User: The target is an ABC transporter ATP-binding protein from Bacillaceae: MLIKELNKLLKVHHLSKKLDENEILKNLDFQIEQGKITGLIGRNGAGKTTLLRTIVGILSPDEGSILIDDVDLNKSPISRRQIAFMSDSTNSIKQYTVNELITIYENSYPNFNKYKFIESLNKYNLPNTSLRKYSKGMKTLIYLLLTFSTGAKYVILDEPTNGLDPVVKRTVLQLIIEYASSNSVGVLISSHHLAELEKIIDQYLFMKDGRINSISTMEESTSQYYKLQVAFENGLPKQFEDDPSISVFSKTGKVAIIIINGNKNEYIKRMENEKPLLIEELPLTLEDLFFINDGGELYV

The starting design is a 71-residue minibinder: MSLLDDQGKKALEEFVKTLGLKESEKDKIDIIYTTLPDGDNGVLLFYKKEGDKIHQGTLDRKTGEITQKIL

Folding the sequences together gives this model.
């Protein structure tokens, strides 16, 4: 591992936060890497929005720290200019013109590149007028372009695709991928649309009840978990149903869909000894991983 | 869940008051940015009435003070 790779991290260290006497963030530890896209996943009420707002400085943490490239923001706040944020409420802002938004971003981000932003507006045929007349999708694109024009090394996106039709949602996700890669920007994105999120993320964080329960990469997950569709004459044998390394996703008659935590070949051999009618490997999805981490409940 | 902690709520209330807005109008205040221009830790609040200039409020989290300017 190179020293410069260790210095290209946004790190959350022992972070805790109370709101209205309720502990919302409970001693969180994780990191996101510059140039990578990290998904923050959890049910409504898990603390995702509070976490994002604390990272960006809207909320002050009660305990712990945030470090950018090993620099503690409590000791050197100037490094916070390396974080840009697009909130879930940004899309409801209607009163500003594009030129006024440029003024706001220039005042807030000293490295804001208005020429890059204006060039991008032209690329997407976005008119320079009041946001009142823009569709929700157009507003989302404008705010994403503003956010990626700040010169920030890390971009925090809170539900950026919420409420968008499928065509616009695809455009938004592709823009995020393109700008994260081309500008080497670390992205932390929250979304409850797991199927779309899995297409773009490198790492995921599962959040539940104010804690990060799991941190994994897609590469690690596909080397550890295997999804199988199996069928047996008398249904799934009890040895597999009772195996703690096997999660039963569904069971219908002779057929079961299971997720194995462990060595695929060992489990297939064990299943072949029970004279299966079918063993077929299925693609592992982010929804499957959430099912495992949330104790057998489907993500809504 | 509240958008702001207690310090931020006080800053929002002060900003609303100095603008001459009613308490019921505090949802017209935008929190767009969190980084001060010099990189200090703070919260930026924005308000614009249609056809008017942009009002910026700046919360300094070290002092708890909010200051204003027109952009």

Where do they meet?

Reply: The binder's strands cover a largely hydrophobic target surface that includes I93, Y96 and I104, with E100 and N107 offering polar partners. Binder loops reach target R53, S60 and the stretch from P77 to R81. All structures and binding changes here are computed predictions, not lab measurements. Each trial tests a binder substitution against the baseline, the best design so far.

User: What does D40N do?

Reply: D40N is predicted to leave binding about the same. This loop aspartate only grazes target P77, and asparagine has no lasting contact, so the charge seems dispensable. The starting design remains the baseline.

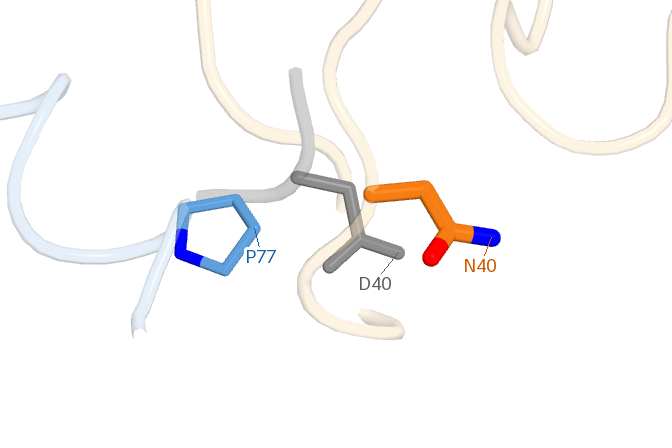
D40N near target P77, with the old side chain gray, the new one orange and target residues blue. Only one of the repeated predictions is pictured each time, with dashes for its possible hydrogen bonds; a bond that most other predictions lack is treated as absent in the text.

User: And K9M, in the first helix?

Reply: Predicted binding hardly changes with K9M. Methionine gives up the lysine's salt bridge to target D20 and finds no replacement, suggesting that the bridge contributes little.

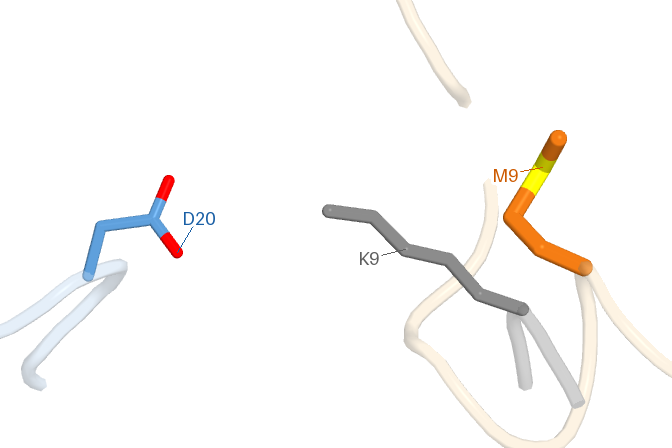
K9M beside target D20.

User: How does L3S fare?

Reply: L3S is predicted to be neutral. The loop leucine rests against target R53, and serine keeps that contact while adding a hydrogen bond, perhaps offsetting its smaller surface.

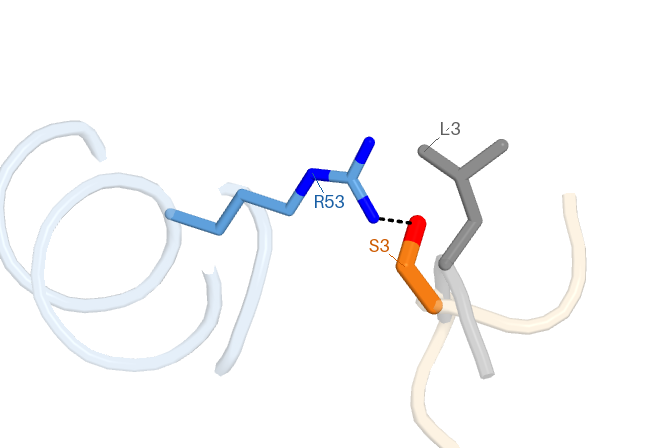
L3S beside target R53.

User: What about D5P?

Reply: D5P is predicted to diminish binding. The loop aspartate hydrogen-bonds to the backbone of target S60, whereas proline makes no stable contact. That bond also disappears in neutral trials, so proline's restriction of the backbone may be the real cost.

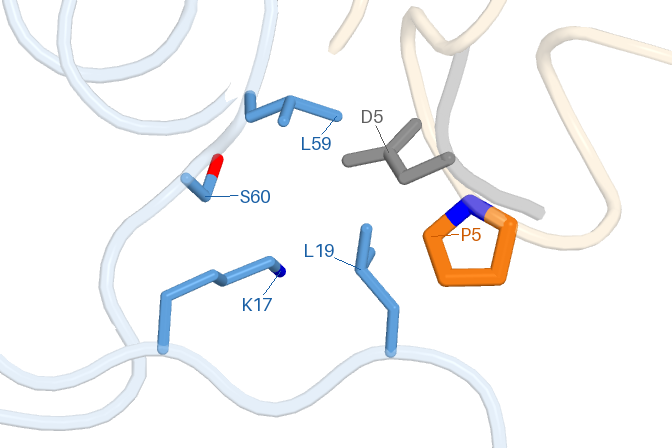
D5P with target K17, L19, L59 and S60.

User: And L71Q, at the C-terminus?

Reply: L71Q is also predicted to diminish binding. Leucine lies against target I104 and N107, while glutamine only brushes them and T103. A polar amide probably covers the isoleucine less well.

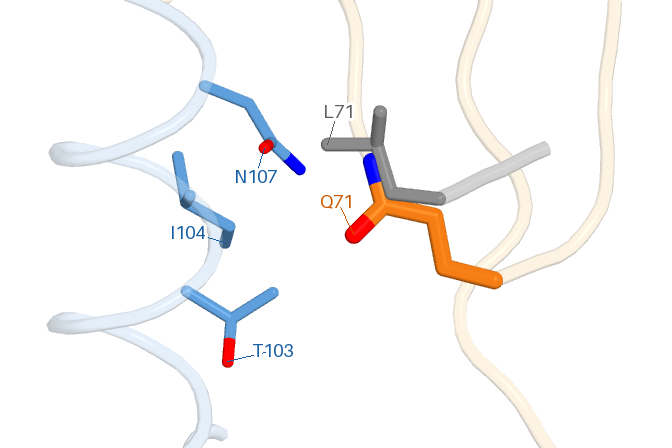
L71Q with target T103, I104 and N107.

User: What happens with D30M, in the first strand?

Reply: D30M is predicted to boost binding and joins the baseline. Aspartate touches target I93 and hydrogen-bonds to Q95 and Y96. Methionine instead nestles among target S92, I93, Y96 and I104, while the backbone of binder K28 takes up a bond to target Q95. A flexible nonpolar side chain apparently suits this patch better than a charge.

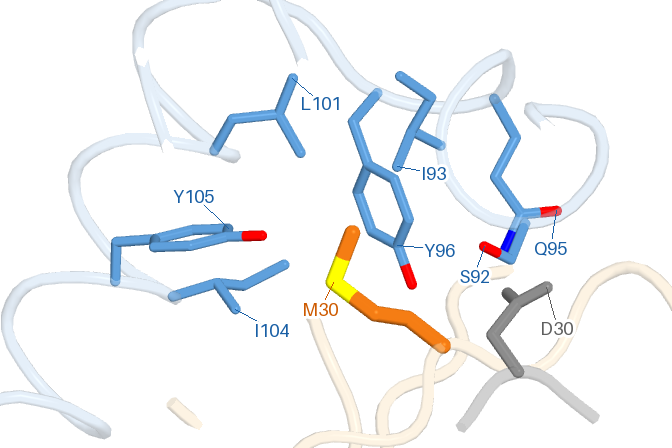
D30M with target S92, I93, Q95, Y96, L101, I104 and Y105.

User: How about L44V, in the second strand?

Reply: Binding is predicted to diminish with L44V. Leucine reaches target S108, but valine has no consistent partner, plausibly because it is too short.

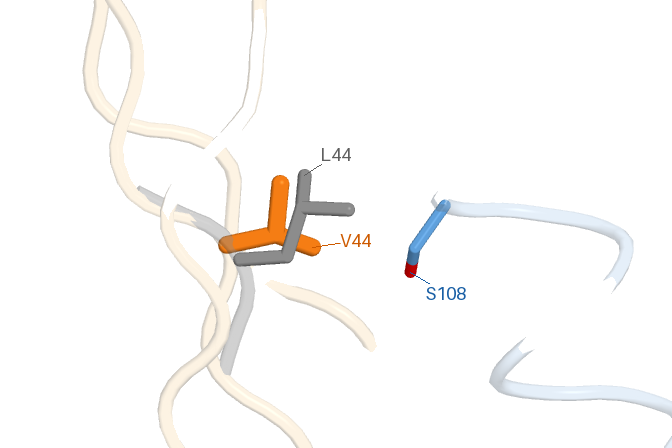
L44V beside target S108.

User: What does Y33A do?

Reply: Y33A is predicted to boost binding, and is carried forward with D30M. In the D30M design, this first-strand tyrosine lies against target V56 and I58, having left its starting partners around Y105. Alanine sits on target G57 and I58, and binder D5 and K9 regain their bonds to target S60 and D20. Less bulk may let the strand settle closer.

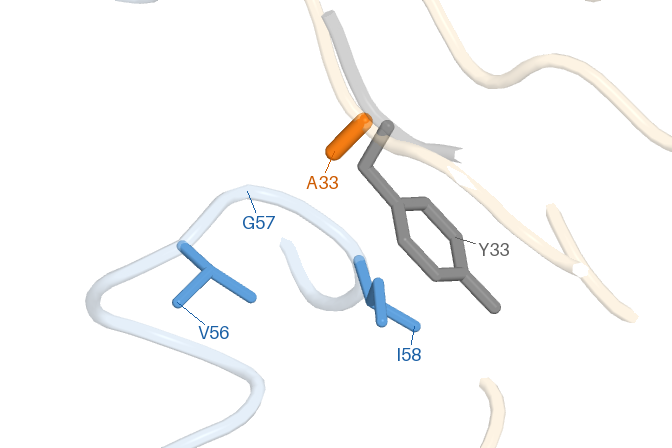
Y33A with target V56, G57 and I58.

User: And A33L at the same position?

Reply: A33L is predicted to diminish binding, so alanine stays. Leucine touches the same target residues, G57 and I58, but binder D5 and K9 lose their restored bonds. With both tyrosine and leucine behind alanine, the site appears to prefer a small side chain.

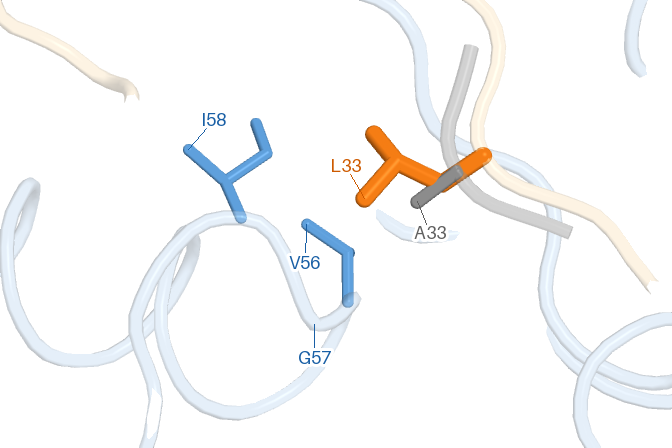
A33L with target V56, G57 and I58.

User: What about F46K, in the second strand?

Reply: The prediction for F46K is diminished binding. Both side chains touch target I104, and lysine adds hydrogen bonds to N107 and S108. However, the backbone bonds from binder positions 46 and 47 to target Y96 vanish, as does the bond from binder Q56 to target N107. The new bonds seem not to repay those losses or the placing of a charge beside a hydrophobic surface.

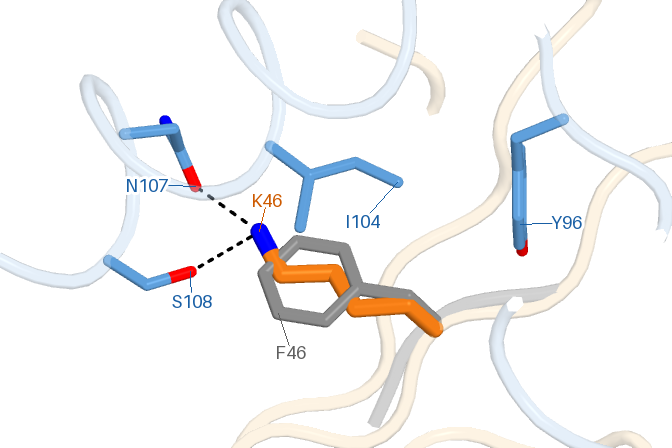
F46K with target Y96, I104, N107 and S108.

User: How does K9N compare with the baseline?

Reply: K9N leaves predicted binding essentially level. Like methionine, asparagine drops the salt bridge to target D20, again implying that this pairing is optional.

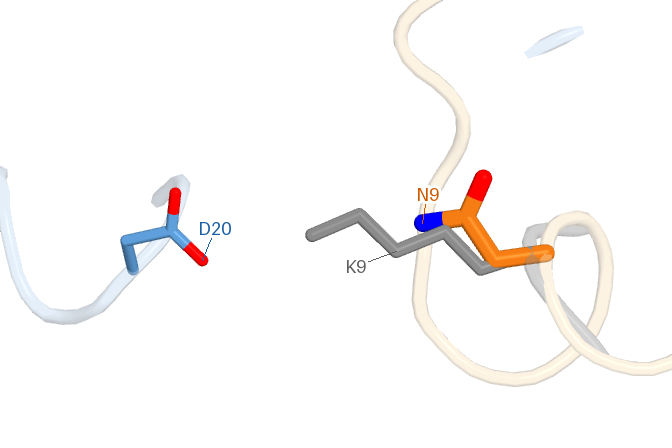
K9N beside target D20.

User: And the charge reversal E50K?

Reply: No appreciable change in binding is predicted for E50K. The second-strand glutamate forms a salt bridge with target R132, which lysine merely skims. Its flexibility may keep the like charges apart.

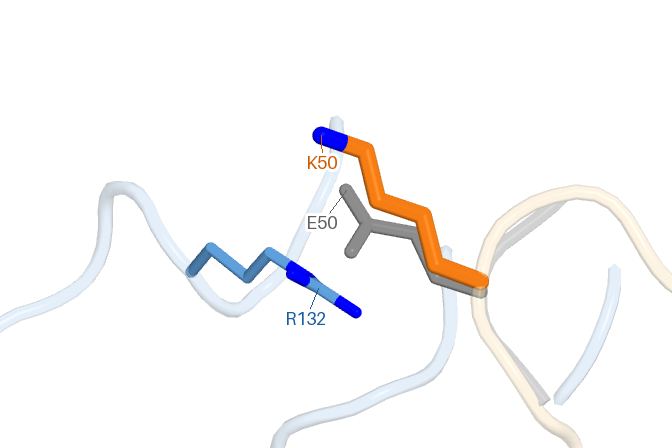
E50K beside target R132.

User: What does K48N do on that strand?

Reply: K48N is predicted to diminish binding sharply. Lysine lies along target Y96 and E100 and forms a salt bridge with the latter. The shorter, neutral asparagine probably cannot do the same, but the variant has no reliable modelled placement, so its contacts are unknown.

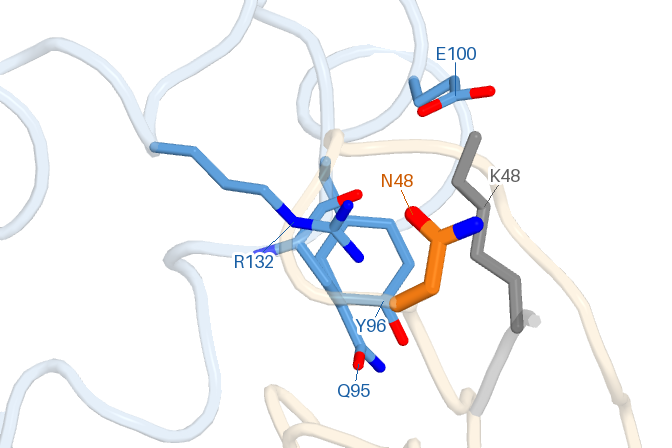
K48N laid onto the baseline's pose, with target Q95, Y96, E100 and R132.

User: And Q56K, in the third strand?

Reply: With Q56K, binding is predicted to hold steady. Glutamine's hydrogen bond to target N107 gives way to a glancing touch. Binder L71 gains contact with that asparagine, which may compensate.

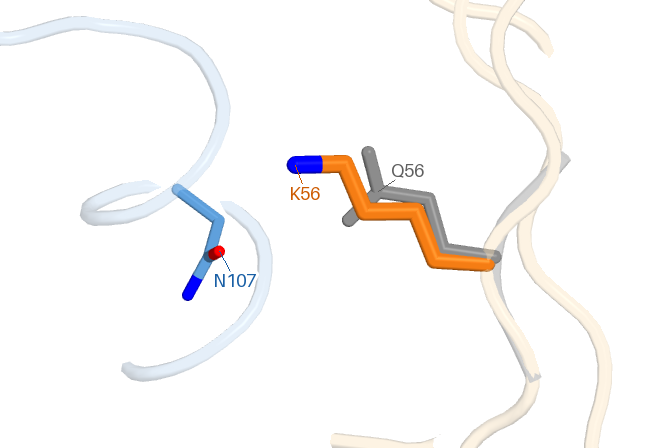
Q56K beside target N107.

User: What about G42P?

Reply: G42P is predicted to boost binding and enters the baseline. The loop glycine has no persistent contact, whereas proline rests on target P77. Nearby, binder L36 gains a backbone bond to target R81 and binder P37 meets target P110, although binder N41 lets go of target P77 and R80. Proline may both add nonpolar surface and hold the loop in a useful shape.

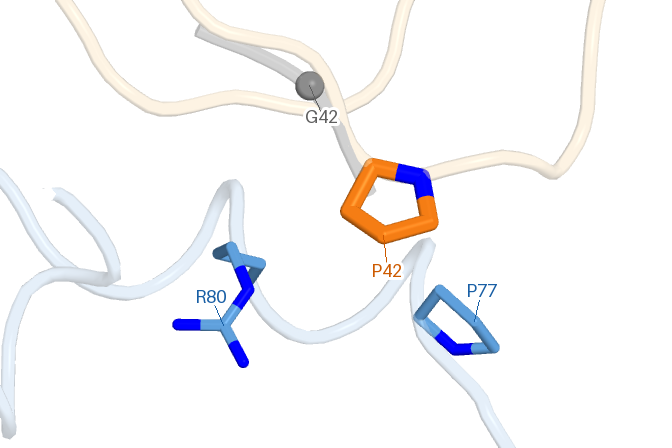
G42P with target P77 and R80.

User: How does L3Y fare?

Reply: L3Y makes little difference to predicted binding. Leucine here touches target L19 and R53, with a backbone bond to the latter, while tyrosine only leans on R53. Together with L3S, this suggests a tolerant position.

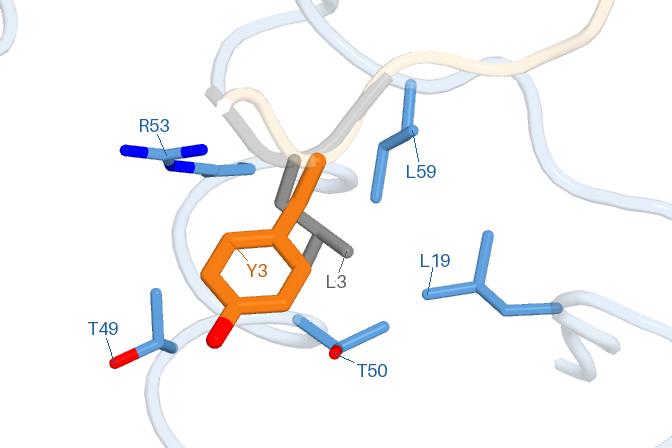
L3Y with target L19, T49, T50, R53 and L59.

User: And T35D?

Reply: T35D is predicted to leave binding roughly unchanged, so threonine stays. Both loop residues touch target P77 and I78 and hydrogen-bond with R81. Aspartate adds a salt bridge to target R81, but the bond to P77's backbone is lost and binder P37 leaves target P110. The gains and losses may cancel.

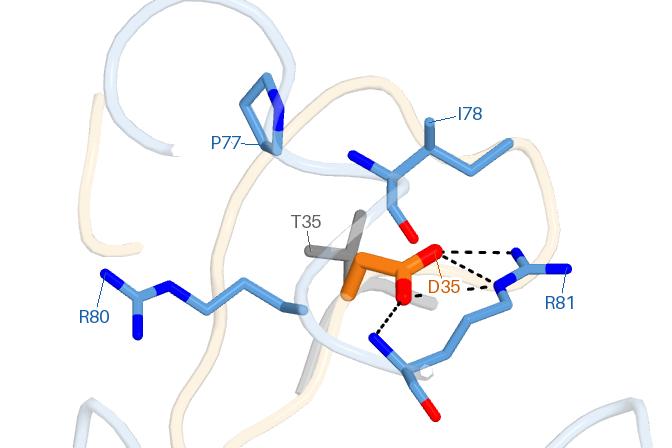
T35D with target P77, I78, R80 and R81.

User: Which design is best overall?

Reply: The best is D30M/Y33A/G42P: MSLLDDQGKKALEEFVKTLGLKESEKDKIMIIATTLPDGDNPVLLFYKKEGDKIHQGTLDRKTGEITQKIL

Together, these substitutions are predicted to boost binding greatly over the start, and the interface is modelled with confidence.

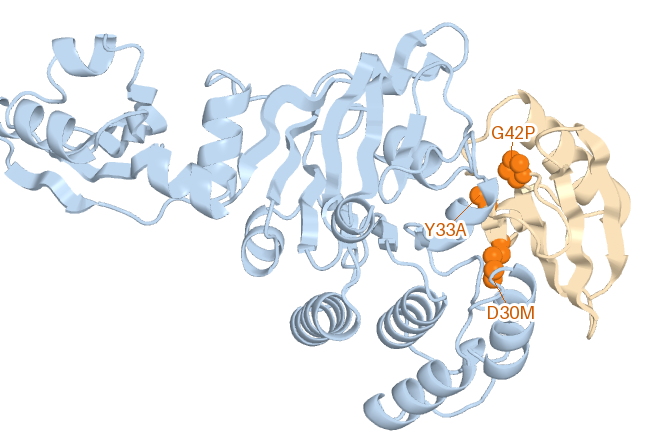
The final complex, with the target pale blue, the binder pale orange and side chains that differ from the start as orange spheres.

User: What does this target want from a binder?

Reply: The predictions favor nonpolar cover around target I93, Y96 and I104, supplied by binder M30 and L71, with I54 also in contact but untested. They favor a small residue at binder position 33 against target G57 and I58, and proline at binder position 42 against target P77.

On the binder's second strand, they favor keeping L44, F46 and K48, though the reasons are less certain because the modelled contacts shift. In the final design, binder L44 touches target I58, binder K48 bonds to target Q95, and binder Y47 and K49 engage target I104 and E100, respectively.

Binder positions 3, 9, 35, 40, 50 and 56 tolerate the substitutions tried, and an extra hydrogen bond or salt bridge need not boost predicted binding. The predictions argue against proline at binder position 5, aspartate at 30, bulk at 33, valine at 44, lysine at 46, glutamine at 71 and, most strongly, asparagine at 48.